Designing a minibinder against a bacterial rubrerythrin family protein

The chemical problem at this site is to cover a helical surface where hydrophobic side chains lie among charged ones. Leucines and aromatic rings offer surface to bury, while the lysines, arginine and acidic residues beside them need water or a polar partner. The target is a bacterial rubrerythrin family protein, and the binder has 87 residues. All structures and outcomes here are model predictions, with none measured by experiment.

Target sequence: MNNDVTSLVDESINLELNVSDIYLLFYKFFPNDAEFWWKLALEEKNHAALIRGGKEYFEPVNKFPHNLLHHSLQNLKDTNSKLLSLIKNFENTPPSREEAFNIALEIENSACELHYQNFIDEEVNSTTDKIFKKLNKDDKDHAMRIRSYMEKHGITGQSENG

Starting binder: MKEDILDKLQKANFSVLTGKKERFSEELREIAELLIDLADESGHSSETKKTARKLLKMLKKPDSLSPEELMDVQSELIRIFMALAAQ

The predicted pose of the binder on its target:
Amino acid sequence: MNNDVTSLVDESINLELNVSDIYLLFYKFFPNDAEFWWKLALEEKNHAALIRGGKEYFEPVNKFPHNLLHHSLQNLKDTNSKLLSLIKNFENTPPSREEAFNIALEIENSACELHYQNFIDEEVNSTTDKIFKKLNKDDKDHAMRIRSYMEKHGITGQSENG
Amino acid sequence: MKEDILDKLQKANFSVLTGKKERFSEELREIAELLIDLADESGHSSETKKTARKLLKMLKKPDSLSPEELMDVQSELIRIFMALAAQ
């Protein structure tokens, strides 16, 4: 694996962990929504574990699913910088409940998260793909789950109003 | 046996943790026990088995584990499974 691919793997792991950290903050801030946020945080942390396990155990035997990785290192770095800034800001000033859900929607509609969803939806082409897809079988479309939860609980999408 | 472990890992992803630590811990304990068996059958390194046994011991006292610590245990079980599955 060359240095550019290694950087893509590392930044992809960081992205999943940073998203998990944001959802864990929401878990702590909003006890009435805690089960929802905890489950999303767990799923993101599991995504990081899968990518890390792929690098550590599947790459050395030429079974790493390279189509799992987002193709733009710069997009990954930019997204991670924004996520780290959000984490810092929320630690100082928690968002409102509506802000938390709308920020989560924005995160899940990012190009990096959409790429991961496309990988999950693709045909199984390897033993590694089977493992990744089976572990994520019911981790589908986080954006849809966020929108459904918001609708069920009367939470308004107001990203324009910030 | 790998498929059985994979199915159980998938099932544990749906466990609701808030107020149900014992059930989630029980599911993870079952996975850890199966991973130890798989490592024994494969002749895999003692380090993999040592890690799985440590996680099993932690899961026998779930009240001492935070929700974040339970997430970390599941992440480690996934990594052990991937180490065994890569062969």

Initially, binder helix 1 lies against target I131, K134 and L135, while helix 4 runs from target Y27 and W38 to Y57 and F58. Mutations always refer to the binder. Each candidate is built on and compared with the parent, the best design so far.

Consider P67W, which is predicted to worsen binding greatly. P67, in helix 4, rests against target Y27 and W38, and the variant yields no reliable bound structure. Tryptophan may be too bulky beside those rings.

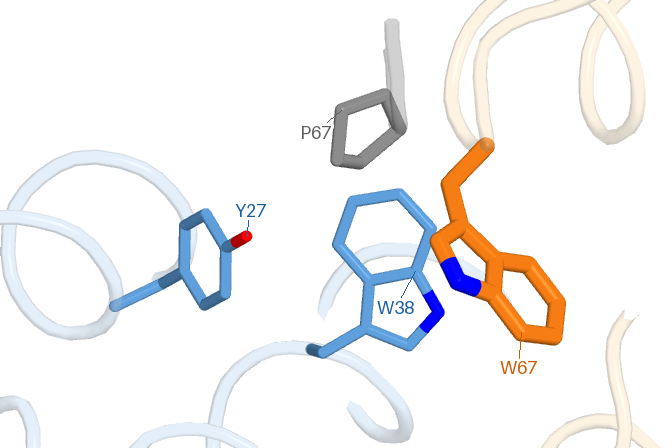
P67W beside target Y27 and W38, with the old side chain gray, the new one orange and target residues blue. The close-ups each come from a single predicted structure, whose polar contacts are dashed; the description keeps to bonds found in a majority of the models.

What M71I+Q74S+S75A+M82L produces in the model is tighter binding. Within helix 4, I71 keeps methionine's contacts with target W38, A41, L42 and K45 but gives up L24. S74 hydrogen-bonds to target N46, which glutamine only grazed, and A75 settles against target K45. L82 keeps target L50, G53 and F58 but loses F132. The backbone of binder P67 also gains a hydrogen bond to target W38. Shorter side chains may seat the helix better, though no mutation can be credited alone. This becomes the parent.

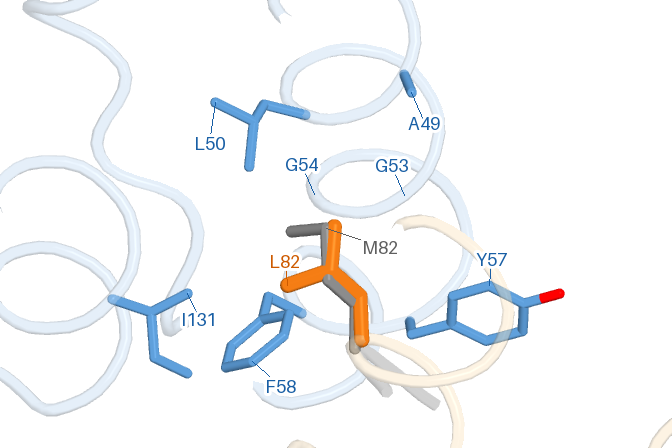
M82L among target L50, G53, Y57 and F58.

The Q10Y+F24L+E68W+A75K variant is predicted to bind much worse, and the model cannot place it with confidence. In the parent, Q10 touches target K134, F24 in helix 2 covers target W38 and L42, and E68 forms a salt bridge with target K28. Removing that bridge while putting a lysine beside target K45 could be costly.

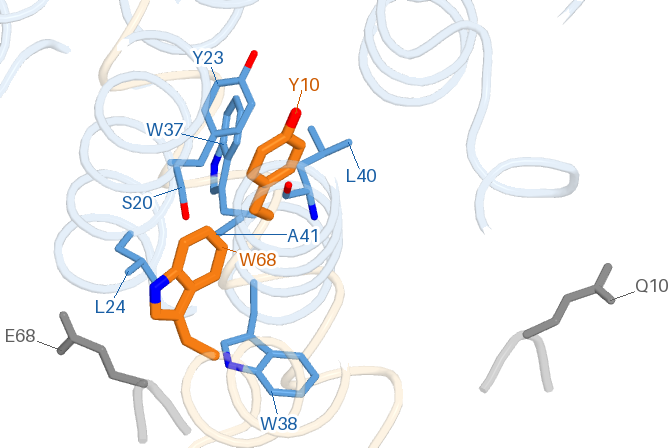
Q10Y and E68W overlaid on the earlier pose, with target Y23, L24, W37 and W38.

The Q10Y+V16L+P67Y+A86L variant is expected to show far weaker binding than the parent. No dependable pose emerges. Every mutation enlarges a contacting residue: Q10 at target K134, loop residue V16 at target W38, K39 and L42, P67 at target Y27 and W38, and A86 at target Y57 and F58. Crowding is a possible cause.

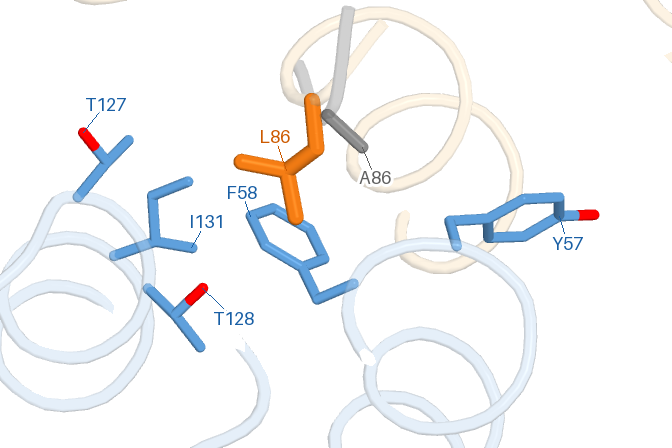
A86L overlaid on the earlier pose, near target Y57 and F58.

The modelled interface after F24Y+I78T+R79K+A86V is much less stable, with no trustworthy pose. Threonine would put a hydroxyl where I78, in helix 4, covers target N46, A49 and L50, plausibly a poor trade. Lysine keeps the positive charge of R79 near target R52 and E56, while the other mutations enlarge residues facing target aromatic rings.

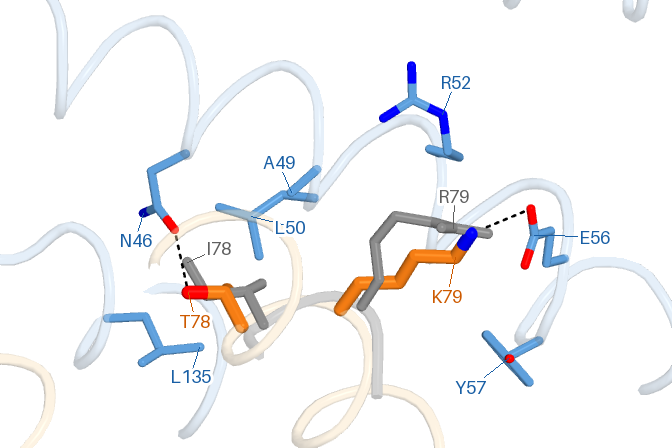
R79K and I78T near target A49, L50, R52 and E56.

Next comes E3N+L9I+F24L+A75D, whose predicted binding is far weaker than the parent's. Its placement is uncertain. E3N removes the charge that pairs with target K130, L9I reshapes the contact with target L135, and F24L takes a ring away from target W38. Aspartate might seem to suit the neighboring target K45, but any benefit is hidden in this combination.

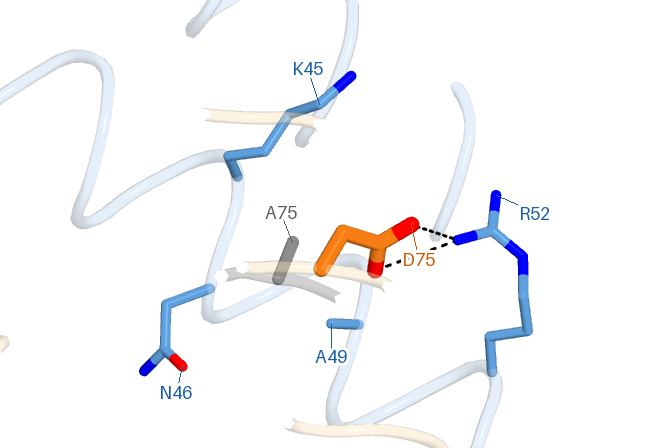
A75D near target K45, N46 and A49.

Consider D7Q+V16L+P67M+I78F, which is computed to weaken binding sharply, again without a credible pose. D7Q gives up a salt bridge with target K134. The other mutations add bulk where the parent already meets target W38 or L50, and may not fit.

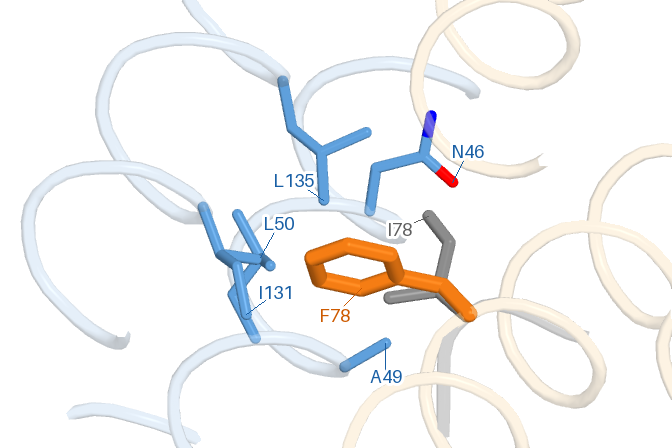
I78F overlaid on the earlier pose, near target N46, A49 and L50.

What L6I+N13D+I71F+I78T produces is much weaker predicted binding. I6 loses leucine's contact with target I131, and D13 loses a backbone hydrogen bond to target K39. F71, despite its size, no longer touches target W38 or A41, and T78 keeps only target L50. The salt bridge from binder D7 to target K134 also goes. Contacts thus thin out along both helices, which probably explains the decline.

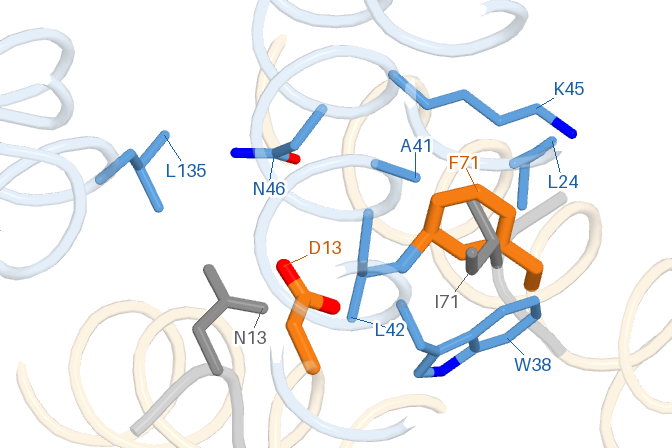
I71F and N13D with target W38, L42, K45 and N46.

The N13Q+F24M+E68N+R79A variant binds far worse, according to the model, and its pose shifts. Q13 trades the backbone bond to target K39 for contact with target L42 and a hydrogen bond to N46. M24 leaves target W38 and L42, and N68 loses the bridge to target K28. A79 sheds both the repulsion from target R52 and the bridge to E56. Binder P67 also loses its bond to target W38, and the new contacts apparently fail to compensate.

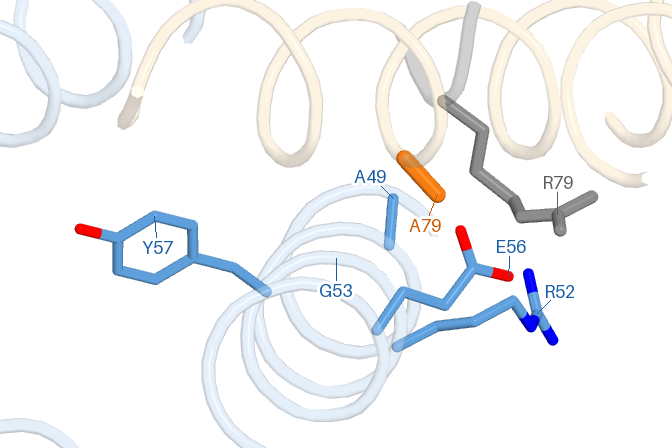
R79A near target A49, R52 and E56.

The L17Q+V73I+L77I+A83G variant is expected to bind on par with the parent. Loop residue 17 switches from target K39 to D138, and G83 only brushes the target Y57 ring that alanine lay against. Positions 73 and 77 make no lasting target contact before or after. These changes seem peripheral or offsetting, and none is kept.

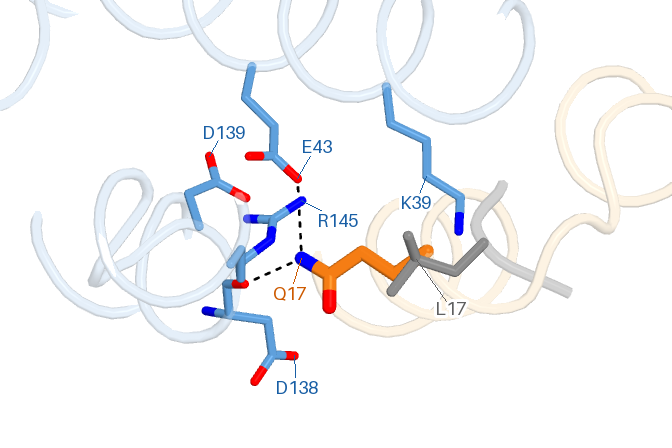
L17Q near target K39 and D138.

The predicted interface after L9V is less stable. In helix 1, leucine reaches target L135, whereas the shorter valine scarcely does. Binder N13 also loses its backbone bond to target K39. Leucine's length plausibly both buries hydrophobic surface and holds the helix in position.

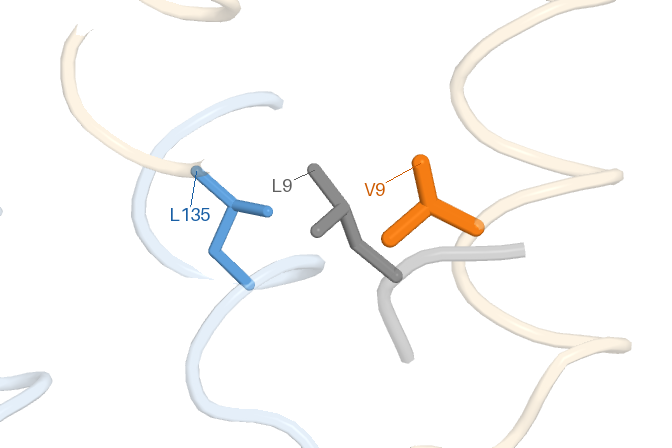
L9V opposite target L135.

For R79E, the computed binding is stronger than the parent's. Arginine forms a salt bridge with target E56 but sits close to the like charge of target R52. Glutamate still lies against target A49 and R52, and now forms a salt bridge with R52. Turning repulsion into attraction appears to outweigh the lost bridge. R79E joins the parent.

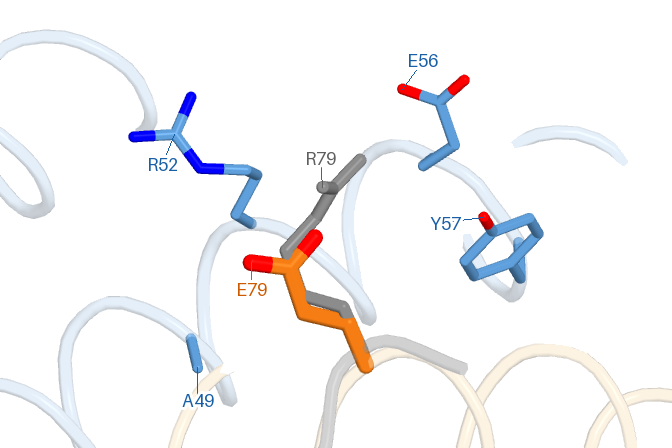
R79E near target A49, R52 and E56.

Consider E68Q+I78Y+A83L+A85F, which is predicted to worsen binding severely and gives no convincing pose. E68Q neutralizes a residue touching target L24. The rest add bulk to helix 4 opposite target L50, Y57 and F58, the last of which A85 only skims. The helix may be unable to lie close enough.

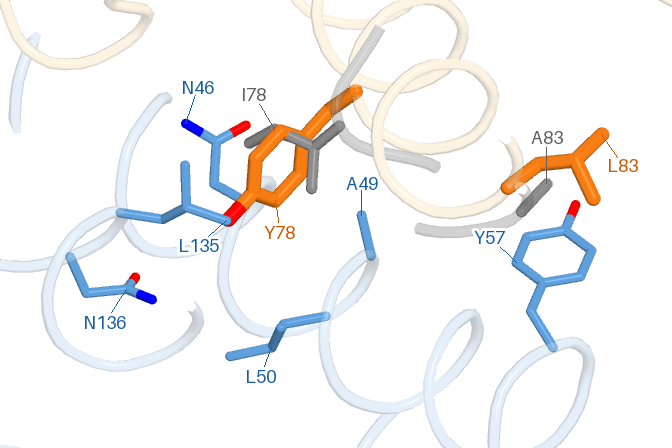
I78Y and A83L near target N46, A49, L50 and Y57.

What P67G produces is essentially unaltered predicted binding. Glycine gives up proline's packing against target Y27 and W38 but keeps the backbone hydrogen bond to W38. Together with the tryptophan result, this suggests that leaving room matters more here than side-chain contact. The parent keeps proline.

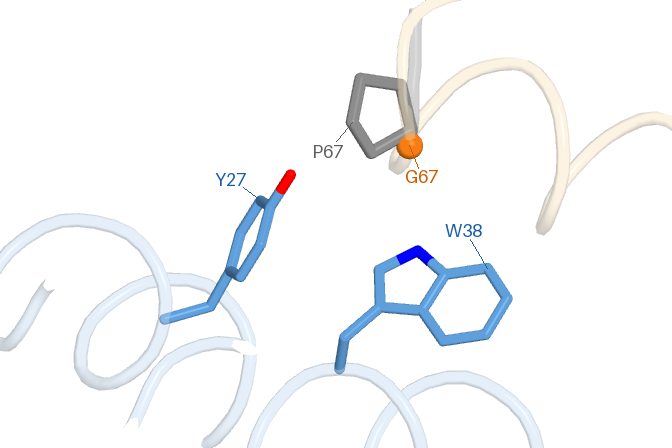
P67G beside target Y27 and W38.

The N13V+V16A+T18P+G43P variant binds better, the model suggests. V13 retains the backbone bond to target K39 and adds hydrophobic contact with L42. A16 stays on target W38 and exchanges its packing against target K39 and L42 for a backbone bond to K39. P18 meets target E35 and W38, where threonine had no stable contact, while P43 stays off the target. Binder F14 also gains a backbone bond to target K39, and Q10 a hydrogen bond to target D138, although P67 leaves target Y27 and L70 leaves target W38. A better-seated loop after helix 1 may explain the gain, but the contributions are not separated. All four mutations are carried forward.

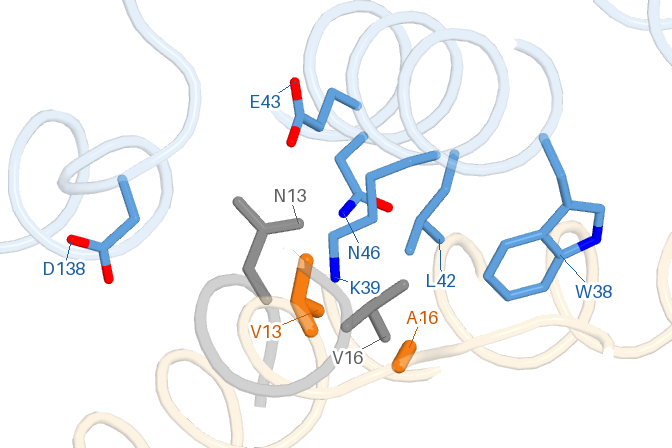
N13V and V16A near target W38, K39 and L42.

The F24Y+I71Y+D72Q+E79W variant is expected to show much weaker binding than the parent. Y24 leaves target W38, and Y71 loses target W38 and A41. Q72 and W79 give up the salt bridges to target K45 and R52. W79 reaches target Y57 and hydrogen-bonds to the target A49 backbone, but binder V13 and A16 lose their bonds to target K39. The larger rings seem to disturb more than they add.

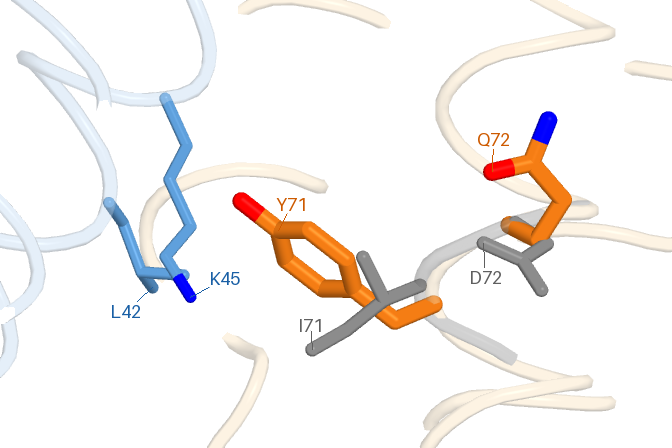
I71Y and D72Q near target L42 and K45, with the old binder overlaid on the new pose.

The modelled interface after D72T is about as stable as before. Aspartate's salt bridge with target K45 gives way to a glancing contact from threonine. The contacts do not explain why this costs so little, and the parent keeps D72.

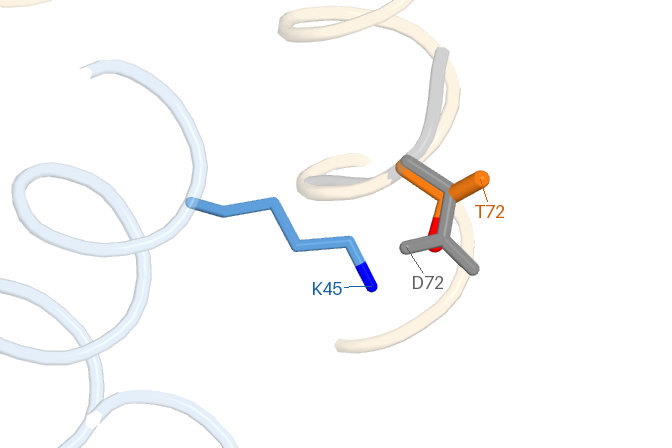
D72T beside target K45.

The best design overall carries N13V+V16A+T18P+G43P+M71I+Q74S+S75A+R79E+M82L. It is predicted to bind far better than the start, with a confidently modelled interface.

Final binder: MKEDILDKLQKAVFSALPGKKERFSEELREIAELLIDLADESPHSSETKKTARKLLKMLKKPDSLSPEELIDVSAELIEIFLALAAQ

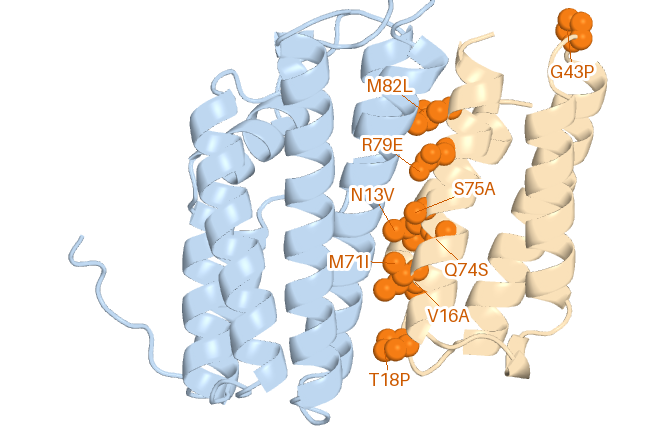
The final complex, with the target pale blue, the binder pale orange and side chains that differ from the start as orange spheres.

The predictions favor a binder that covers this target's hydrophobic patches with medium-sized aliphatic side chains: binder L6 and L9 at target L135, I71 at target W38 and L42, and I78 and L82 at target L50. Binder F24 also covers target W38, and A83 and A86 lie against target Y57. The end of helix 1 and its loop do well with V13, A16 and P18, taken as a set, with backbone bonds to target K39. Single mutations give the clearest support for leucine over valine at binder position 9, glutamate over arginine at 79 opposite target R52, and a small residue at 67. The salt bridge from binder D72 appears dispensable. The predictions argue against tryptophan at 67 and, less firmly because those mutations come in groups, against aromatic rings at 71 or 78, threonine at 78 and replacing F24.